# Nanobody edits against a bacterial copper chaperone

The target is a bacterial copper chaperone.

Target sequence: MSRITLKIGGMSCEHCVQRVTRALSALPGVKEVRVDLATGTASLEKPEELSREEIIRAVEEAGYRVEE

Starting nanobody, numbered sequentially along the chain: QVQLVESGGGLVQAGDSLRLSCAASGRTDDTAYYAWFRQAPGKEREFVAAITAAYGRTYYADSVRGRFTISKDNAKNTVNLRMNSLKSEDTAIYYCAAYVFDDSNKDNPGAKKSYWGQGTQVTVSS

Predicted complex (target, then binder):
């Protein structure tokens, strides 16, 4: 398990925070998802098998984008 | 509450294929993903494969990538694991699991409960 942080574009309200939280939490083995609207960031604990590309895809499927 | 029942385990020879099936019933509407885990004697339970309920994306442990295929039949509400090129190291009890969003906790929309089947034995002889 390792913790990563992502910059999320397109989050403007509390509803967005809930959608991003749910999208990331639907990924296998992901835990402790924390989304901060003020900084536009999400952090999560992930298993090593889960790639950054898969995490980005989940965010994009929810209607947001990972910046940087 | 979700009920899971595995089937398809058995005794096979190295190199053979097997297909495991997991029938899911109950309140499955808020399922985040299904997974297969396995536990060999004297070892910790380990992740094998997962499939997301929303988009059917699949994930595999490195030890099974390229040999095992997880799939989901939405009409029958079953999750399947096709295991090709079996090795003696694949011998284990295989468990189906469902991770379901817990809608009772509005403060943590990502919270999940896990539900597990009874397991099915796969034995691969050399």
């Amino acid at each position: 398990m390792s913790r990563i942080t992502l910059k999320i574009g397109g989050m403007s309200c509390e509803h967005c925070v809930q959608r991003v939280t749910r999208a990331l939490s639907a990924l296998p083995g992901v835990k402790e998802v924390r989304v901060d609207l003020a900084t536009g960031t999400a952090s999560l604990e992930k298993p090593e098998e889960l790639s950054r590309e898969e995490i980005i895809r989940a965010v994009e499927e929810a209607g947001y984008r990972v910046e940087e | 509450q979700v009920q899971l029942v595995e089937s398809g385990g058995g005794l096979v020879q190295a190199g053979d294929s097997l297909r495991l099936s997991c029938a899911a019933s109950g309140r499955t509407d808020d399922t985040a993903y299904y997974a297969w885990f396995r536990q060999a004697p004297g070892k910790e339970r380990e992740f094998v494969a997962a499939i997301t309920a929303a988009y059917g994306r699949t994930y595999y442990a490195d030890s099974v990538r390229g040999r095992f295929t997880i799939s989901k039949d939405n009409a029958k509400n079953t999750v399947n694991l096709r295991m090709n090129s079996l090795k003696s190291e694949d011998t284990a009890i295989y468990y189906c699991a469902a991770y379901v969003f817990d809608d009772s906790n509005k403060d943590n929309p990502g919270a999940k409960k896990s539900y597990w089947g009874q397991g099915t034995q796969v034995t691969v002889s050399s």

All structures and binding outcomes described here are computational predictions, not measurements.

## P109A

When P109A is modeled, the complex is about as stable as the starting design, which remains the reference. In CDR3, proline packs on target T21, while alanine contacts Q18, T21 and R22. The wider contact brings no evident benefit.

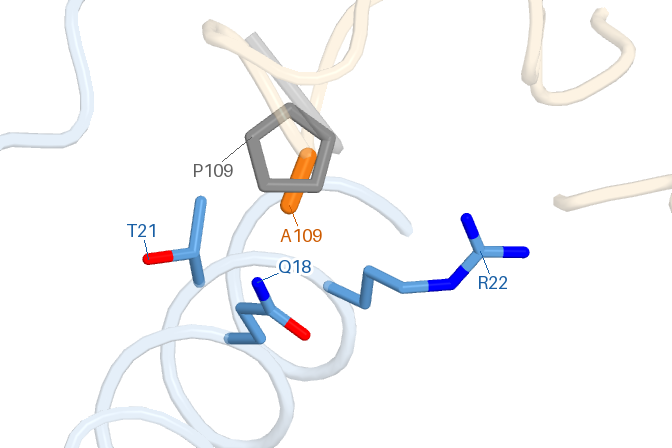
P109A beside target Q18, T21 and R22, with the old side chain gray, the new one orange and target residues blue. Throughout, dashed lines are the polar contacts of just the one model drawn; some don't hold up in repeat predictions, and the text doesn't count them.

## G110A

Given G110A, the model expects diminished binding, and the edit is dropped. Either residue only grazes target T21 and S25. However, binder D30 loses its salt bridge to target R22, and binder P109 trades packing on T21 for a backbone hydrogen bond with R22. The added methyl may shift CDR3 unfavorably.

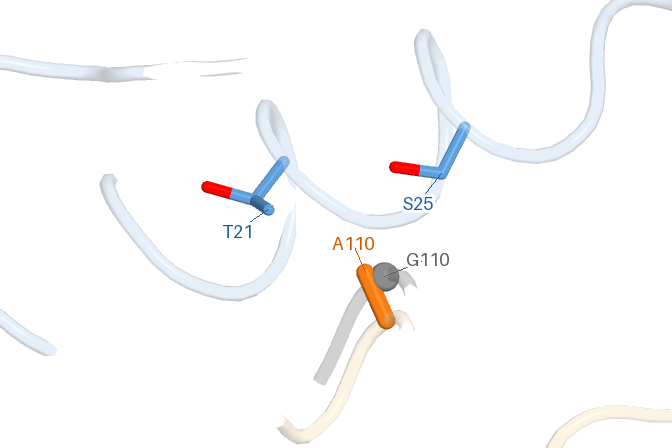
G110A beside target T21 and S25.

## Y59F

With Y59F, the binder is predicted to bind more tightly, and this variant becomes the reference. Both rings pack on target P28, L50 and E54 from CDR2, so the contacts alone do not explain the gain. Removing the hydroxyl may suit this partly nonpolar patch.

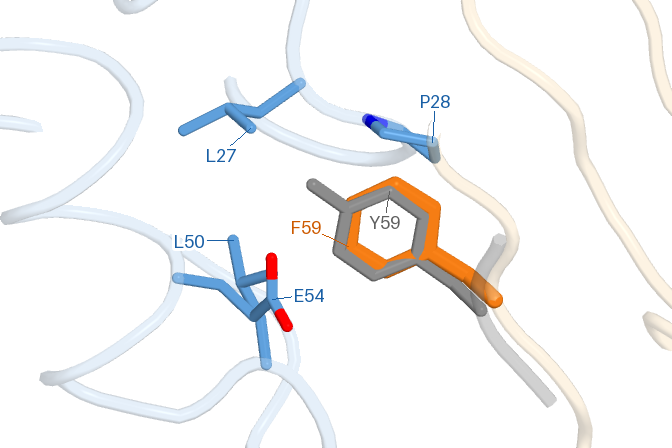
Y59F with target L27, P28, L50 and E54.

## F59P

For F59P, predicted binding is sharply down, so phenylalanine stays. Proline keeps the contact with target P28 but loses L50 and E54, and added packing of binder T52 on P28 does not compensate. Proline is probably too short to span the patch and may also distort the backbone.

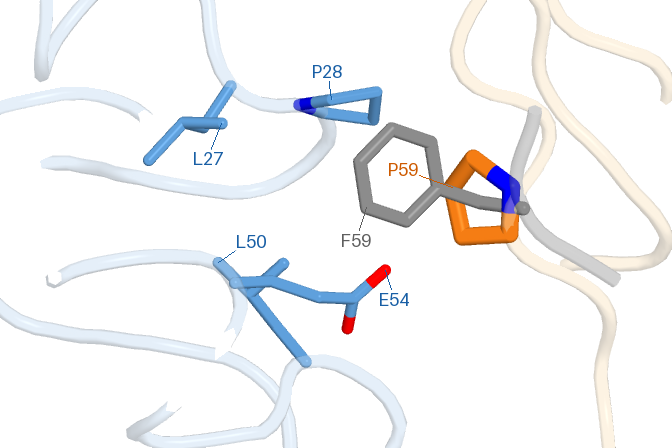
F59P with target L27, P28, L50 and E54.

## F59R+F101Q

F59R+F101Q is computed to be highly unfavorable and is discarded. In the reference, F59 packs on target P28, L50 and E54, and F101 in CDR3 on the helical R22, S25 and A26. The variant has no reliable binding mode. Replacing aromatic rings with polar groups plausibly costs packing, but the edits cannot be judged separately.

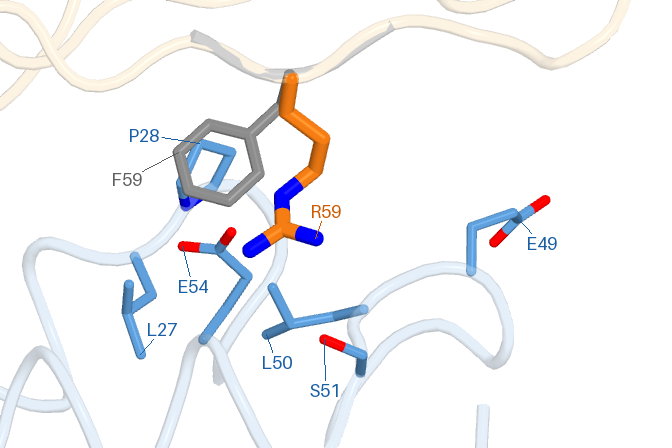
F59R, overlaid on the earlier pose, near target P28, L50 and E54.

## A50M

The predicted verdict on A50M is greatly reduced binding, and alanine is retained. Both residues contact target P28 from CDR2. With methionine, however, binder Y33 loses its packing on L27 and P28 and its hydrogen bond to the G29 backbone, contacting A26 instead. A new bond from binder Y55 to the target E61 backbone does not offset this. The larger side chain probably crowds the target loop.

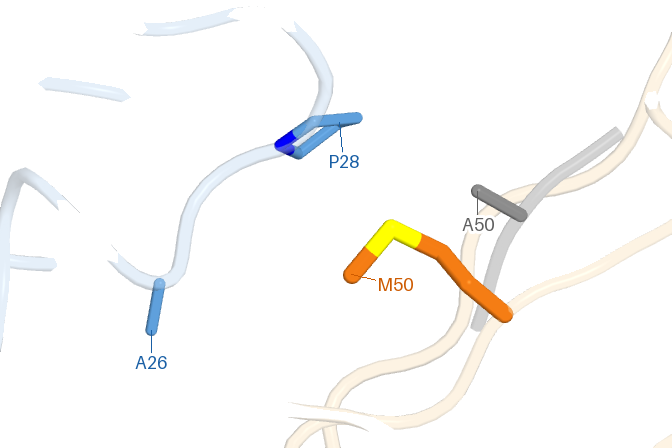
A50M beside target A26 and P28.

## K112S

Modeling K112S strongly destabilizes the complex, leaving the reference unchanged. The CDR3 lysine hydrogen-bonds to the backbone of target S25 and V30, whereas the serine variant cannot be placed with confidence. Serine presumably lacks the reach to donate these bonds.

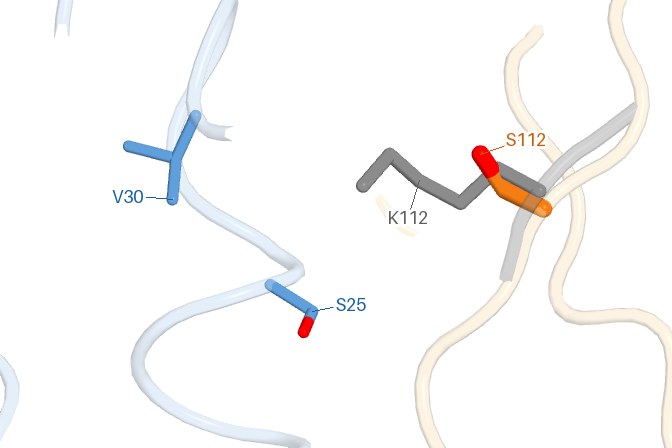
K112S with target S25 and V30.

## Y33E

Given Y33E, binding is expected to be much diminished, and the edit is set aside. The CDR1 tyrosine packs on target L27 and P28 and hydrogen-bonds to the G29 backbone. With glutamate, the pose is uncertain. A carboxylate cannot donate a hydrogen bond and is probably a poor partner for backbone carbonyls.

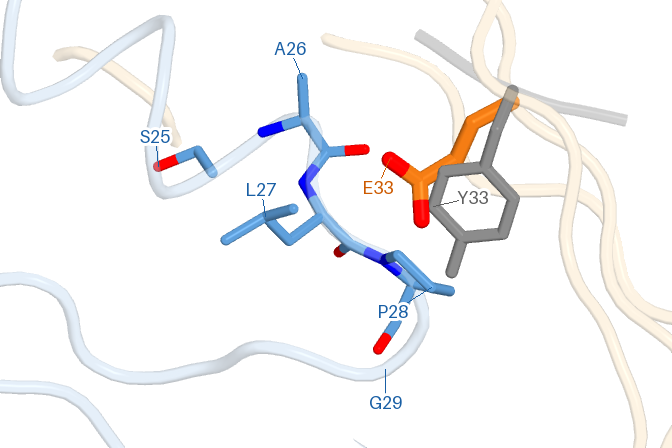
Y33E beside target residues S25 to G29.

## D30A+Y33W

With D30A+Y33W, the modeled binder appears to bind far less tightly, and neither edit is kept. No dependable pose emerges. Alanine cannot form the salt bridge from binder D30 to target R22, and tryptophan may fit poorly where tyrosine meets L27, P28 and G29. Either could be responsible.

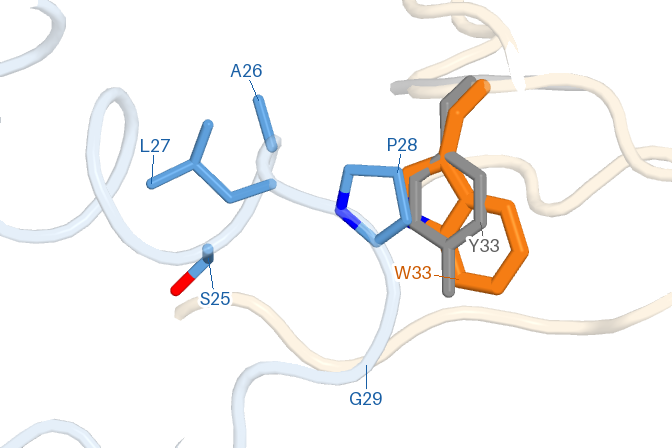
Y33W beside target residues S25 to G29.

## F101R

The prediction for F101R is that binding falls steeply, so F101 remains. Its ring lies against target R22, S25 and A26, while the arginine variant finds no convincing placement. Lost aromatic packing and a positive charge beside R22 are both plausible causes.

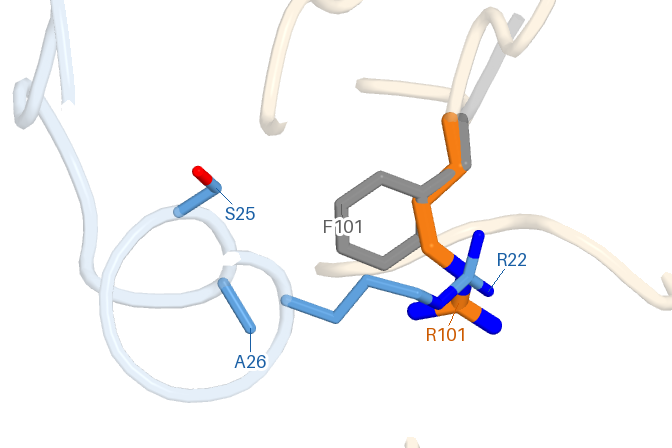
F101R, overlaid on the earlier pose, with target R22, S25 and A26.

## Y33K

Y33K is modeled as very unfavorable and is not adopted. No trustworthy pose replaces the tyrosine contacts with target L27, P28 and G29. Lysine can donate hydrogen bonds, but it lacks a flat surface, which may matter against P28.

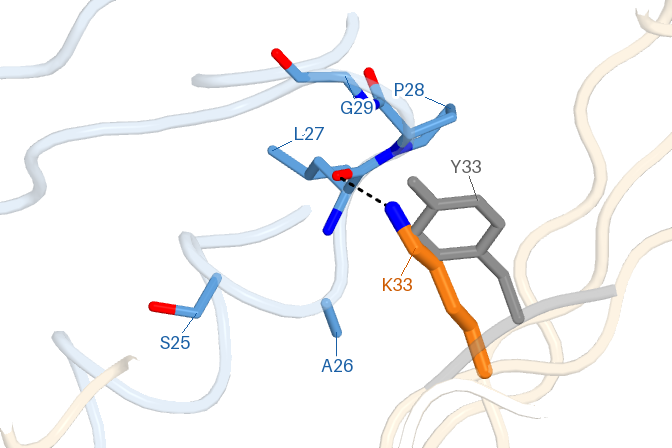
Y33K beside target residues S25 to G29.

## Y33R

The computed verdict on Y33R is improved binding, making this variant the reference. Arginine still packs on target P28, but hydrogen-bonds to the backbone of A26 and L27 instead of G29. Binder F59 gains contact with L27 and binder Y55 bonds to the E61 backbone, although F101 loses S25. The planar guanidinium seems to combine flat packing with multiple donors, which would explain why it differs from lysine.

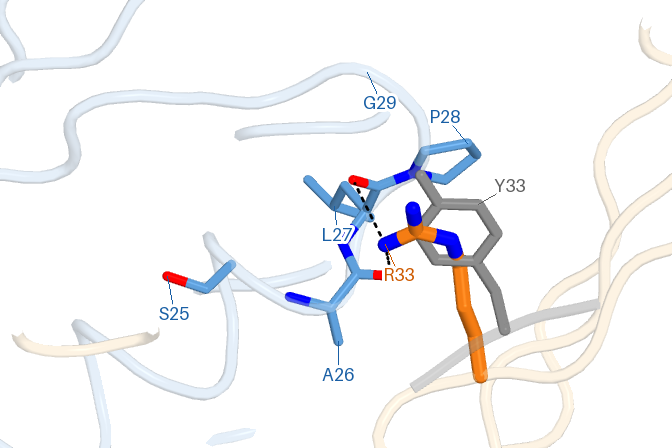
Y33R beside target residues S25 to G29.

## Y55H+R57Q

When Y55H+R57Q is modeled, the complex is stabilized, and both CDR2 edits enter the reference. Histidine preserves tyrosine's packing and backbone hydrogen bond at target E61. Binder R57 forms a salt bridge with E61 but lies close to the target's own R57. Glutamine gives up that bridge, keeps the packing on target R57 and hydrogen-bonds to the E54 backbone. Relief of charge repulsion may contribute, though neither edit is tested alone.

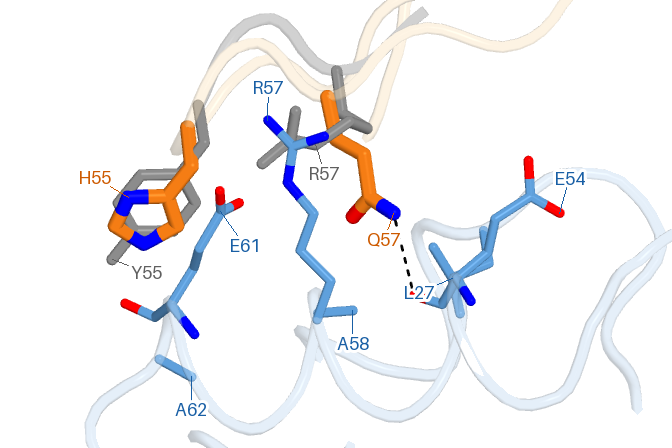
Y55H+R57Q with target E54, R57, A58 and E61.

## F101W+P109Y

Given F101W+P109Y, the model expects much weaker binding, and the reference stands. Binder F101 packs on target R22, while P109 now only brushes T21, V33 and R34. The variant has no well-supported pose. The larger rings may overcrowd CDR3, but their individual effects are unknown.

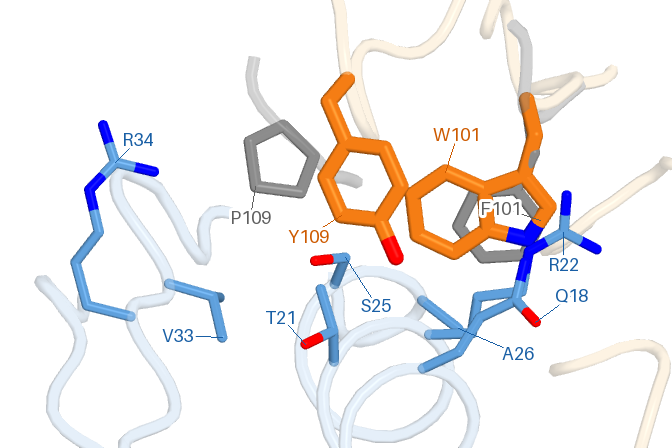
F101W+P109Y, overlaid on the earlier pose, near target T21, R22, V33 and R34.

## K112R

With K112R, the binder is predicted to hold the target far less tightly, so lysine stays. Its hydrogen bond to the target S25 backbone gives way to an unresolved pose, although the charge is conserved. Together with K112S, this suggests that the site needs both lysine's reach and its compact tip.

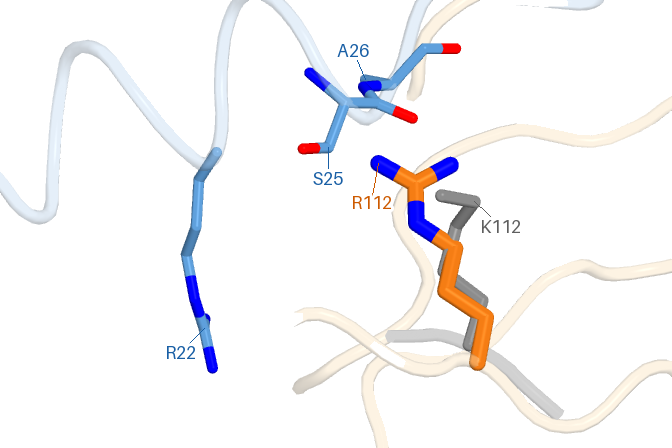
K112R, overlaid on the earlier pose, with target R22, S25 and A26.

## F59Y+P109A

For F59Y+P109A, computed binding is far down, and both edits are discarded. In the reference, F59 packs on target L27, P28, L50 and E54, and P109 makes only glancing contact. The variant cannot be positioned reliably. Tyrosine and alanine appeared together in the P109A variant without harm, so their effects probably depend on the intervening edits. The contacts do not explain the size of the loss.

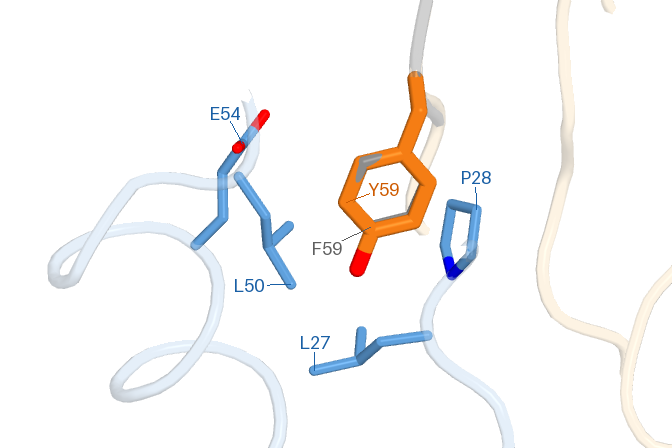
F59Y, overlaid on the earlier pose, with target L27, P28, L50 and E54.

## R33K

R33K is predicted to be strongly unfavorable, and arginine is kept. It bonds to the backbone of target A26 and L27 and packs on P28, whereas lysine again yields no credible pose. Positive charge alone therefore seems insufficient here.

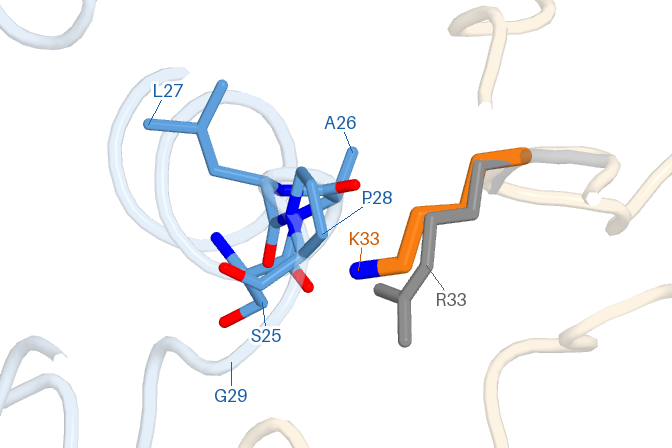
R33K beside target residues S25 to G29.

## The final design and what the target favors

The best design carries Y33R+Y55H+R57Q+Y59F. It has a confidently modeled interface and is predicted to bind far better than the starting nanobody.

Final sequence: QVQLVESGGGLVQAGDSLRLSCAASGRTDDTARYAWFRQAPGKEREFVAAITAAHGQTFYADSVRGRFTISKDNAKNTVNLRMNSLKSEDTAIYYCAAYVFDDSNKDNPGAKKSYWGQGTQVTVSS

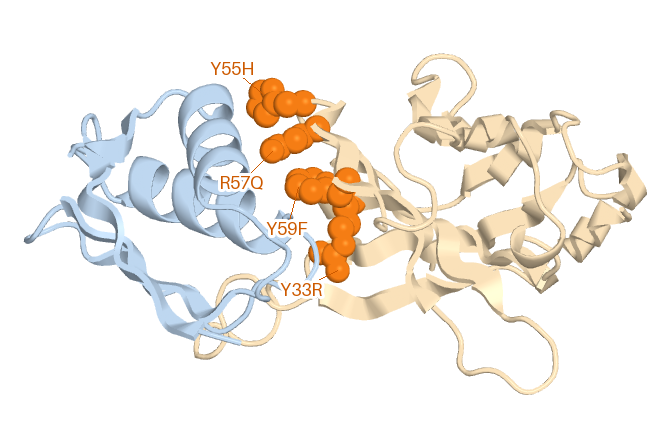
The final complex, with the target pale blue, the binder pale orange and side chains that differ from the start as orange spheres.

The predictions favor a close fit around target S25 to P28. Binder position 33 does best with arginine, a flat donor for the A26 and L27 backbone, although tyrosine is workable. Position 59 prefers a nonpolar ring spanning L27, P28, L50 and E54. Lysine at 112 bonds to the S25 backbone, and binder A32 rests on A26.

On one flank, target R22 is met by the ring of binder F101 and by salt bridges from binder D30 and D103, though neither acid is tested alone. On the other, the models favor binder H55 and Q57 as a pair, offering neutral hydrogen bonding to the backbone of target E61 and E54.

The predictions argue against added bulk at binder positions 50 and 110, glutamate or lysine at 33, proline at 59, arginine at 101, and serine or arginine at 112. Throughout, shape and hydrogen-bond geometry appear to matter more than simply conserving charge.